# Fitting a nanobody to the loops of a pentapeptide repeat protein

How does a binder grip a run of loops where charged and greasy side chains sit side by side? That is the problem on this pentapeptide repeat-containing protein from Gemmataceae, whose site mixes arginines and aspartates with leucines, a tryptophan and accessible backbone groups.

Target sequence (possibly a single domain): MEPQNPRLDWRGTDLRGVNLQGVNLESADLRGADLRGVNMSRVNLRYADLRGASIQQANFQNANLYGAKMQGVEAQMTDFRGTDLRQANLAGAYLDGAMMSGPDIAKLLFQEAVRGNEVKEPSAPEYTKAREIER

Starting nanobody (VHH): QVQLVESGGGLVQAGGSLRLSCAASGSTSNIYEMGWYRQAPGKQRELVATIIDDEIILYADSVKGRFTISRDNAKNTVYLQMNSLKPEDTAVYYCRHQRRVGDDYEIYWGQGTQVTVSS

Modelled complex:
């Protein structure tokens, strides 16, 4: 069933310096938006379109990206810990240094394999291993 | 069709205040986003403040505590009260509405109003 929330169009918009923590952006159009370093923790981005967005170093902890279109997203050093990425399409995404738990990486790889897509694992195991050890 | 007319810009000394208004006319039903964006020379247009679904108000960190967005639905008008203005607030300020039209949406921009803050 299609979402009933209004689509918010922020294509190509500079959103750096906006705190989006916890905001409902379901089905938003964020193609080409500049979200580098933005606090997106707990944001609702279900079914949002993030293709080609710049989200380097953004905080997506505990965000909902269920069903999001994320093809080609620039997500280097992005924090995805606790993020719901089920049904998200990450084909061609740039995930170098991104933070994800091991189980979340496995879920992503399985989900994309079912789609027939190839997704590069985050390439900084030492970063995710050393800095994500919670005591 | 919706037409947006901004007013209230101008030249003000640092520390001063201005109130921007944006009046909408035409087919104004189903508007769900009313916001202010600004663009300084040589910079990308940025979000300043917006109201989404009459529930969610967002501010850029650079204006939080100094700027207040509000609306008067009876007049189809959105306001931006700008206090404690700084030279870095200098920009053309644009009002924007987004409305739902059937299964689609439309975005309308005002022509812009200049705000200049002298030091």
């Amino acid at each position: 069933m299609e979402p009933q929330n209004p689509r918010l169009d922020w294509r190509g918009t500079d959103l750096r310096g906006v705190n989006l923590q916890g905001v409902n952006l379901e089905s938003a159009d964020l193609r080409g938006a500049d979200l580098r370093g933005v606090n997106m923790s707990r944001v609702n981005l279900r079914y949002a379109d993030l293709r080609g967005a710049s989200i380097q170093q953004a905080n997506f902890q505990n965000a909902n990206l269920y069903g999001a279109k994320m093809q080609g997203v620039e997500a280097q050093m992005t924090d995805f810990r606790g993020t719901d990425l089920r049904q998200a399409n990450l084909a061609g995404a740039y995930l170098d240094g991104a933070m994800m738990s091991g189980p979340d990486i496995a879920k992503l790889l399985f989900q994309e394999a079912v789609r027939g897509n190839e997704v590069k694992e985050p390439s900084a195991p030492e970063y995710t291993k050393a800095r994500e050890i919670e005591r | 069709q919706v037409q947006l007319v901004e007013s209230g810009g101008g030249l003000v000394q640092a520390g001063g205040s201005l109130r921007l208004s944006c009046a909408a006319s035409g087919s104004t039903s189903n508007i769900y986003e009313m916001g202010w964006y600004r663009q300084a020379p040589g910079k990308q247009r940025e979000l300043v403040a917006t109201i989404i679904d009459d529930e969610i108000i967002l501010y850029a960190d650079s204006v939080k505590g100094r700027f207040t967005i509000s609306r008067d639905n009876a007049k189809n008008t959105v306001y931006l009260q700008m206090n404690s203005l700084k030279p870095e607030d200098t920009a053309v300020y644009y009002c924007r509405h987004q409305r739902r039209v059937g299964d689609d949406y439309e975005i309308y921009w005002g022509q812009g109003t200049q705000v200049t803050v002298s030091s």

Numbering runs sequentially along each chain, without an antibody scheme. All structures and outcomes here are computational predictions, untested by experiment.

Each variant is compared with the template, meaning the best design so far. Replacements are always in the nanobody.

## I52N/I56L

With I52N/I56L in CDR2, predicted binding is much weaker. I52 only grazes target L8, and I56 has no stable contact. The variant yields no reliable pose, and the sparse original contacts don't explain why.

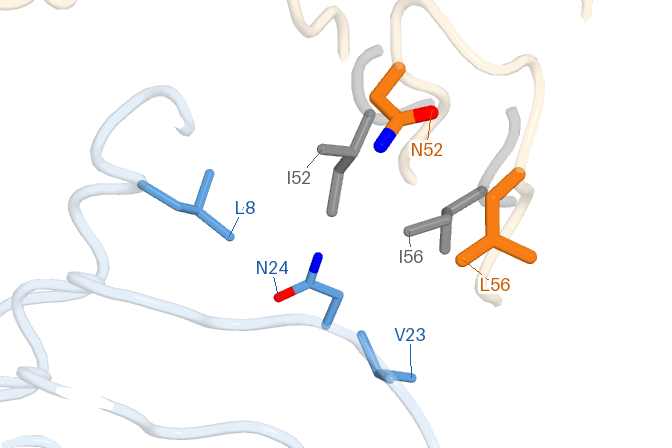
I52N/I56L laid onto the template's pose near target L8, V23 and N24, with old side chains gray, new ones orange and target residues blue. Dashes in these pictures mark polar contacts in a single prediction; some don't hold up in repeat predictions, and the text doesn't count them.

## Q98F

Q98F in CDR3 is expected to reduce affinity sharply. Q98 hydrogen-bonds to the backbone of target R7 and D9 and packs against L8 and D9. A phenyl ring cannot make those bonds and needs more room, which may be why no convincing complex forms.

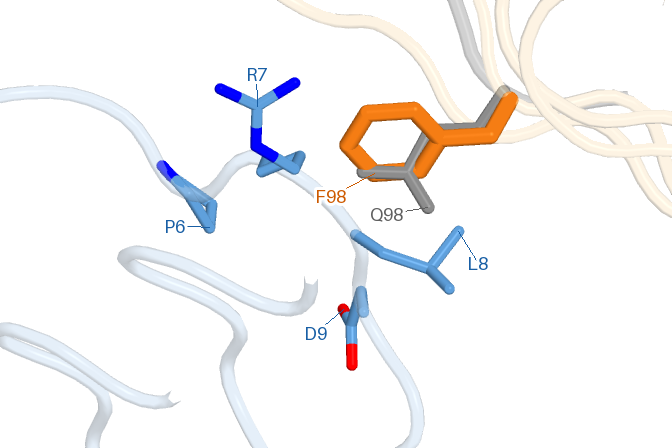
Q98F beside target P6, R7, L8 and D9.

## L58V

L58V in CDR2 makes predicted binding weaker. Leucine rests on target W10, whereas valine touches L20 instead. The shorter side chain presumably cannot reach the indole ring, and the new contact seems a poor exchange.

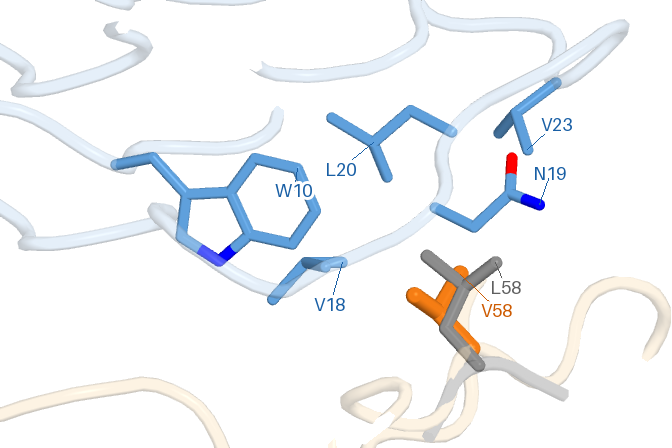
L58V with target W10, V18, N19, L20 and V23.

## Y32D/L58Y/Q98D

Predicted binding is far weaker for Y32D/L58Y/Q98D, and the pose becomes uncertain. In the template, CDR1 residue Y32 lies against target P6 and R7 and hydrogen-bonds to the R7 backbone. That residue, the leucine on W10 and the backbone-binding glutamine all change together, so none can be singled out. An aspartate at 98 might also repel target D9.

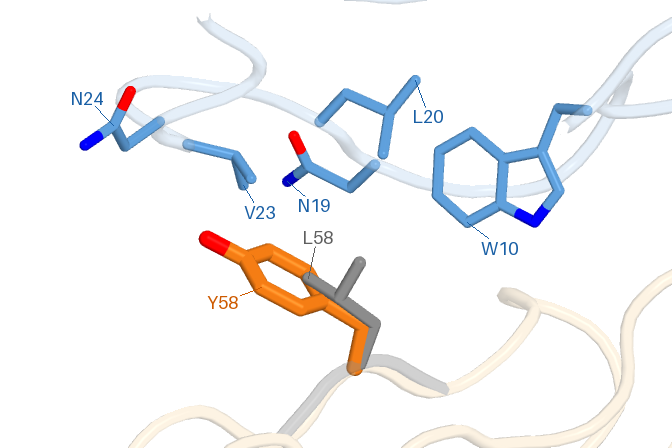
L58Y laid onto the template's pose near target W10, L20 and V23.

## Y32W/E33M/I52Y

Y32W/E33M/I52Y is expected to reduce affinity greatly. The original residues line the target's P6–L8 stretch, with CDR1 residue E33 packed against L8. Larger rings at 32 and 52 could crowd this area, but the variant has no trustworthy pose to check.

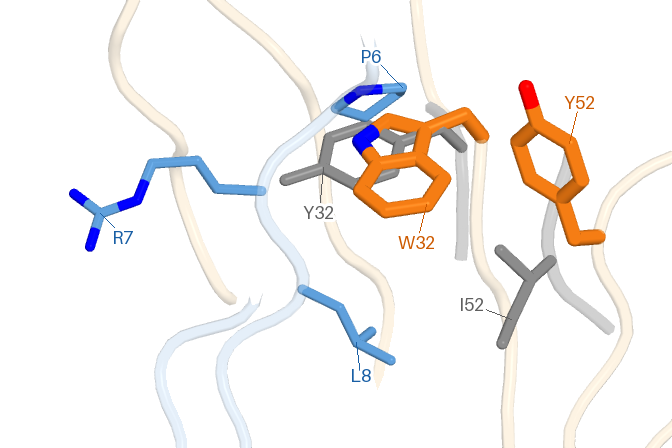
Y32W and I52Y laid onto the template's pose beside target P6, R7 and L8.

## I107H

I107H in CDR3 leaves predicted binding about the same. Isoleucine packs against target D9, and histidine keeps that contact while adding a hydrogen bond. The bond may only repay the cost of stripping water from the polar groups. The starting design remains the template.

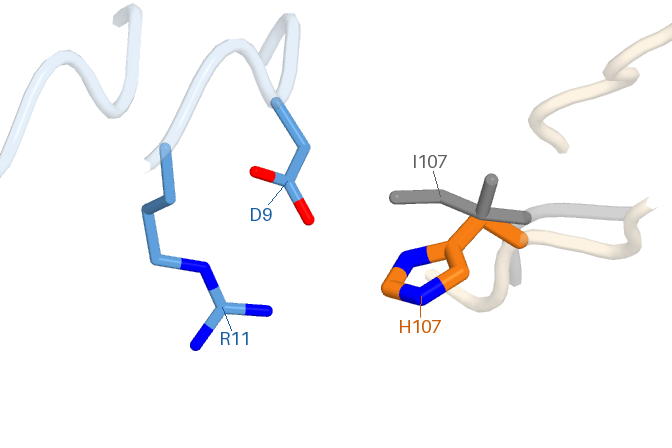
I107H near target D9 and R11.

## E33K

For E33K, predicted binding is much weaker. The glutamate's packing against target L8 gives way to no dependable pose at all. Reversing the charge may be unfavorable near this arginine-bearing loop, though E33 has no salt bridge that would confirm this.

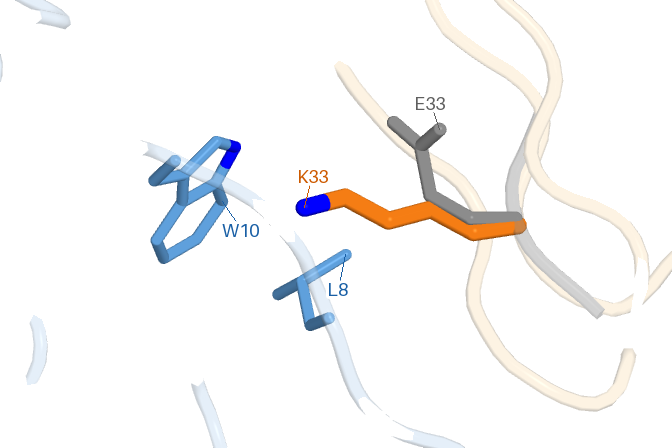
E33K laid onto the template's pose near target L8 and W10.

## L58Q

L58Q is expected to reduce affinity severely. A polar amide replaces the leucine on target W10, and the complex can no longer be placed with confidence. Taken with the valine result, this suggests that position 58 needs both reach and a nonpolar surface.

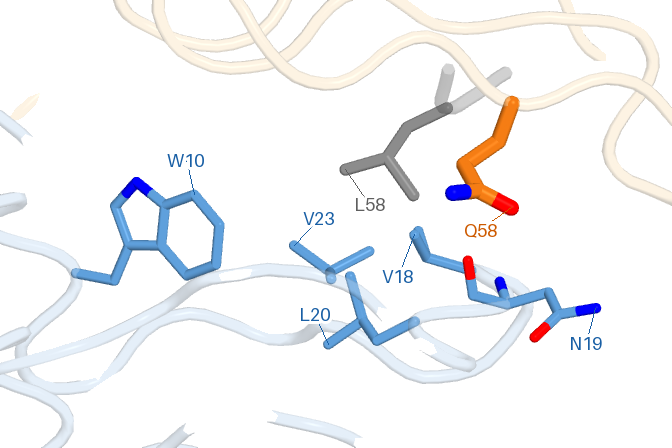
L58Q with target W10, V18, N19, L20 and V23.

## Y59R

With Y59R in CDR2, predicted binding is stronger. Tyrosine just brushes target V18, and arginine makes similarly marginal contact with G17, V18 and N19. Neighboring L58 gains packing on target L20, while Q98 loses it on L8. The benefit may be indirect, since the arginine's own contacts hardly explain it. Y59R enters the template.

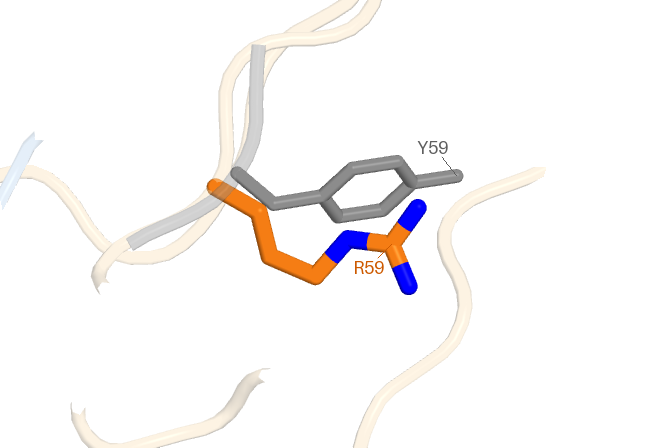
Y59R, with no target residue close enough to be drawn.

## Y105L

Y105L in CDR3 has little effect on predicted binding. Tyrosine packs on target R7 and D9 and hydrogen-bonds to D9, while leucine packs on R7 and L8. Q98 picks up packing on L8 and D9 but loses its bond to the R7 backbone. The trade looks even, and the template stays as it is.

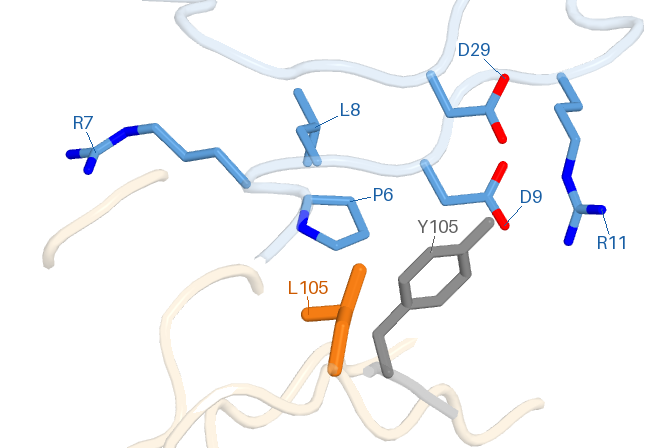
Y105L beside target P6, R7, L8 and D9.

## Y105L/I107K

Y105L/I107K is expected to enhance affinity. Where isoleucine only packed against target D9, lysine also forms a salt bridge. L105 gives up the tyrosine's hydrogen bond but spreads across P6 through D9. In CDR3, R100 and D103 gain backbone hydrogen bonds with target P6 and N5, respectively, although Y32 leaves P6 and Q98 loses its R7 bond.

Because Y105L alone is neutral, the lysine appears to make the difference, at least alongside L105. Its full positive charge plausibly suits D9 better than a mostly uncharged histidine does. Both replacements are carried forward.

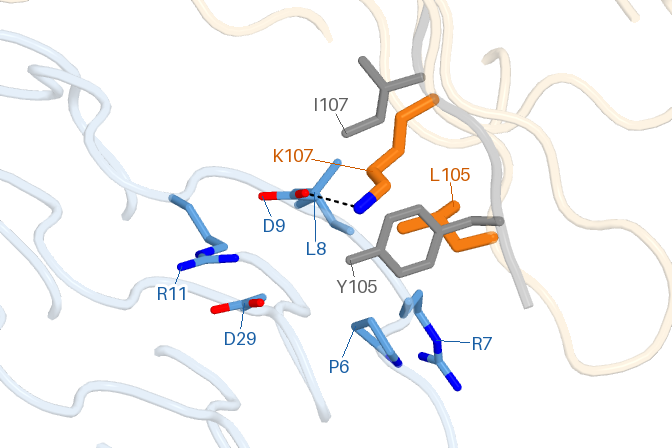
Y105L/I107K with target P6, R7, L8, D9 and R11.

## M34A/E55D/R100L

Predicted binding is essentially unchanged by M34A/E55D/R100L. Neither position 34 in CDR1 nor 55 in CDR2 has a lasting target contact, before or after. Position 100 swaps its bond to the target's P6 backbone for packing on R7, while Y32 loses contact with R7. The template is retained.

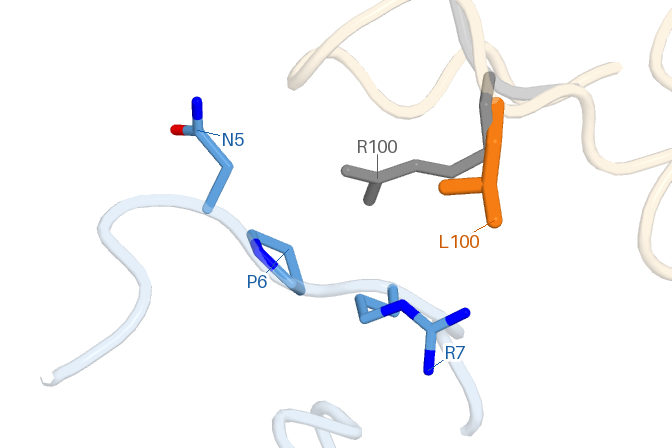
R100L in the triple variant, near target N5, P6 and R7.

## R100L

R100L alone also leaves predicted binding level, and is not adopted. Again the hydrogen bond to the target's P6 backbone is exchanged for packing against R7. Leucine can lie along the hydrocarbon part of an arginine, which apparently compensates.

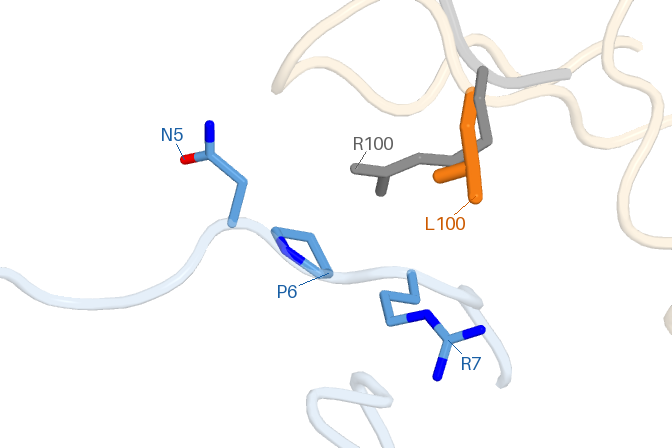
R100L alone, near target N5, P6 and R7.

## R59P

R59P makes predicted binding far weaker. Both side chains merely skim target G17 and V18, but contacts shift elsewhere. L58 leaves target L20, Y32 leaves R7, and R100 packs on P6 instead of bonding to it, while Q98 regains L8. Proline lacks a backbone NH and restricts the chain, so it may distort the strand that positions L58.

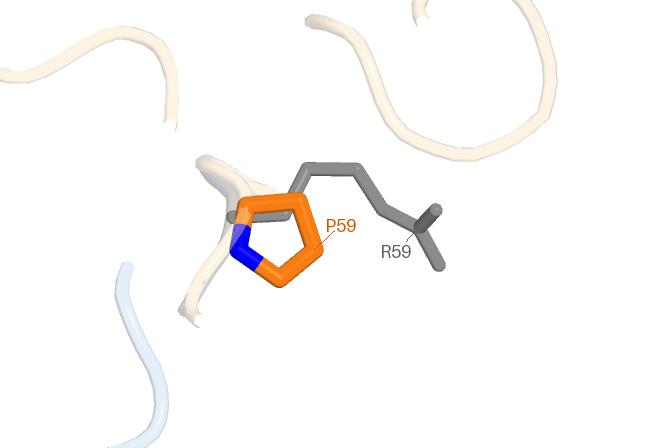
R59P, with no target residue near enough to show.

## E33D/D104L/K107Y

E33D/D104L/K107Y is expected to reduce affinity heavily, and gives no credible pose. It shortens the side chain on target L8, replaces a CDR3 aspartate that grazes N5, and removes the charge paired with D9. The lost salt bridge is a reasonable suspect, but its effect isn't isolated.

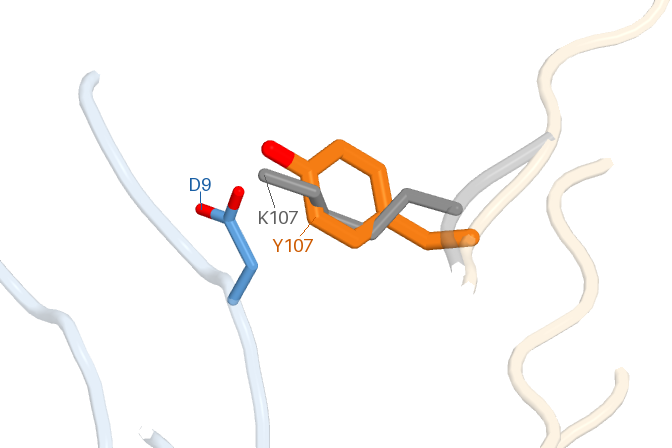
K107Y laid onto the template's pose beside target D9.

## Y32F/L105H

With Y32F/L105H, predicted binding is much weaker. Position 32 shifts from target R7 and L8 to P6 and L8. H105 hydrogen-bonds to the R7 backbone but packs only on R7, where leucine covered P6 through D9. Q98 gains L8, while I52 loses the template's packing on W10 and R100 its bond to P6. Reduced coverage may outweigh the new bond, though either replacement could be responsible.

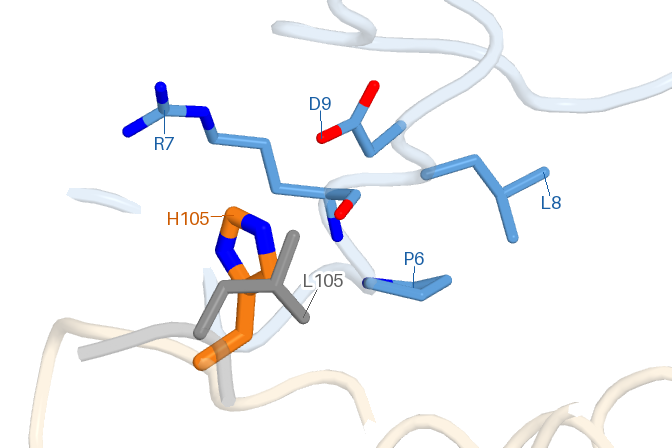
L105H beside target P6, R7, L8 and D9.

## Y32K/R100P/L105V

A large reduction in affinity is expected from Y32K/R100P/L105V. K32 packs on target P6 and L8 instead of R7 and L8, and V105 keeps only R7. P100 touches P6 without the former hydrogen bond, and D103 loses its bond to N5. Lost packing and a proline-constrained CDR3 could both contribute.

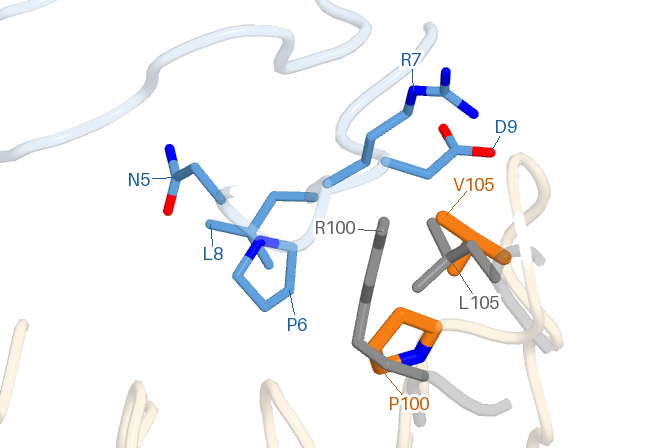
L105V and R100P along target N5 through D9.

## Y32H/I56V/R100L

Y32H/I56V/R100L is expected to enhance affinity. Tyrosine packed on target R7 and L8, while histidine keeps L8 and hydrogen-bonds to the R7 backbone. V56 grazes target V23, where isoleucine had no stable contact, and L100 again trades the P6 bond for packing on R7.

R100L alone is neutral, so the gain probably involves H32, V56 or the combination. The histidine's bond is an attractive explanation, but it is not tested separately. All three replacements are kept.

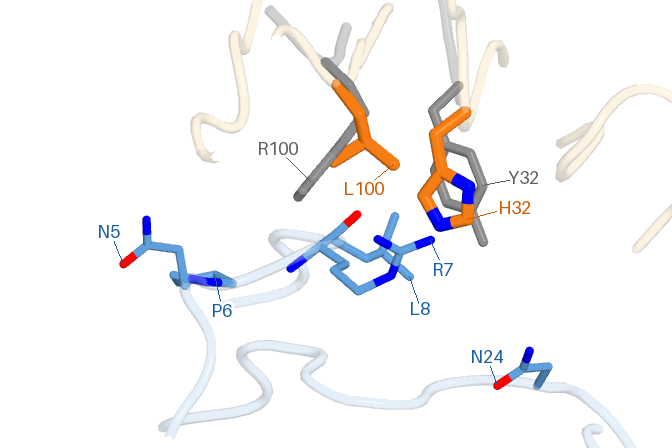
Y32H and R100L near target N5, P6, R7, L8 and N24.

## What the target wants from a binder

The best design overall carries Y32H/I56V/Y59R/R100L/Y105L/I107K. Its predicted binding is much stronger than that of the starting nanobody, and its interface is modelled with confidence.

Final sequence: QVQLVESGGGLVQAGGSLRLSCAASGSTSNIHEMGWYRQAPGKQRELVATIIDDEVILRADSVKGRFTISRDNAKNTVYLQMNSLKPEDTAVYYCRHQRLVGDDLEKYWGQGTQVTVSS

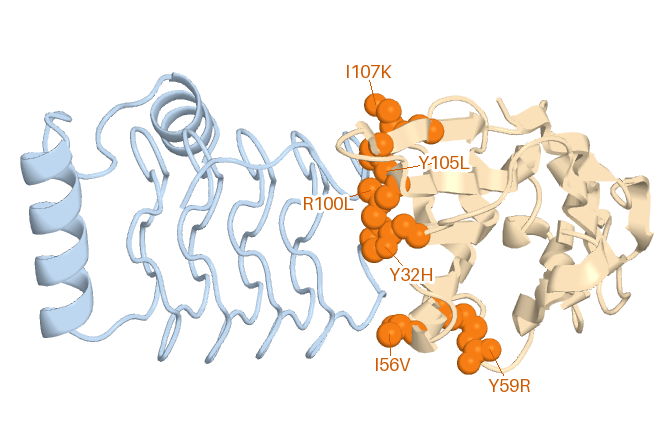
The final complex, with the target pale blue, the binder pale orange and side chains that differ from the start as orange spheres.

Around target D9, the predictions favor positive charge and hydrogen bonding. Binder R96 and K107 form salt bridges to it, and Q98 bonds to its backbone. Along target N5–L8, they favor compact polar groups combined with nonpolar coverage: H32 bonds to the R7 backbone, D103 makes a backbone bond with N5, E33 packs on L8, and L105 spans the stretch. Position 100 accepts arginine or leucine.

Target W10 appears to want hydrophobic neighbors, especially leucine at 58, which also reaches L20. Binder I52 packs on W10 too, and Y37 adds packing and a hydrogen bond. Arginine is favored next door at 59, for reasons that remain unclear. The framework holds target G12–V18, largely through backbone hydrogen bonds involving Q44, R45, L47 and D61. These positions are not varied, so their preferences are unknown, as is the cost of binder E46 lying near target D14, or K107 near target R11.

The predictions disfavor lysine at 33, valine or glutamine at 58, proline at 59 and phenylalanine at 98. Reduced coverage at 105 and removal of the charge at 107 also look risky, though that evidence comes from combined replacements.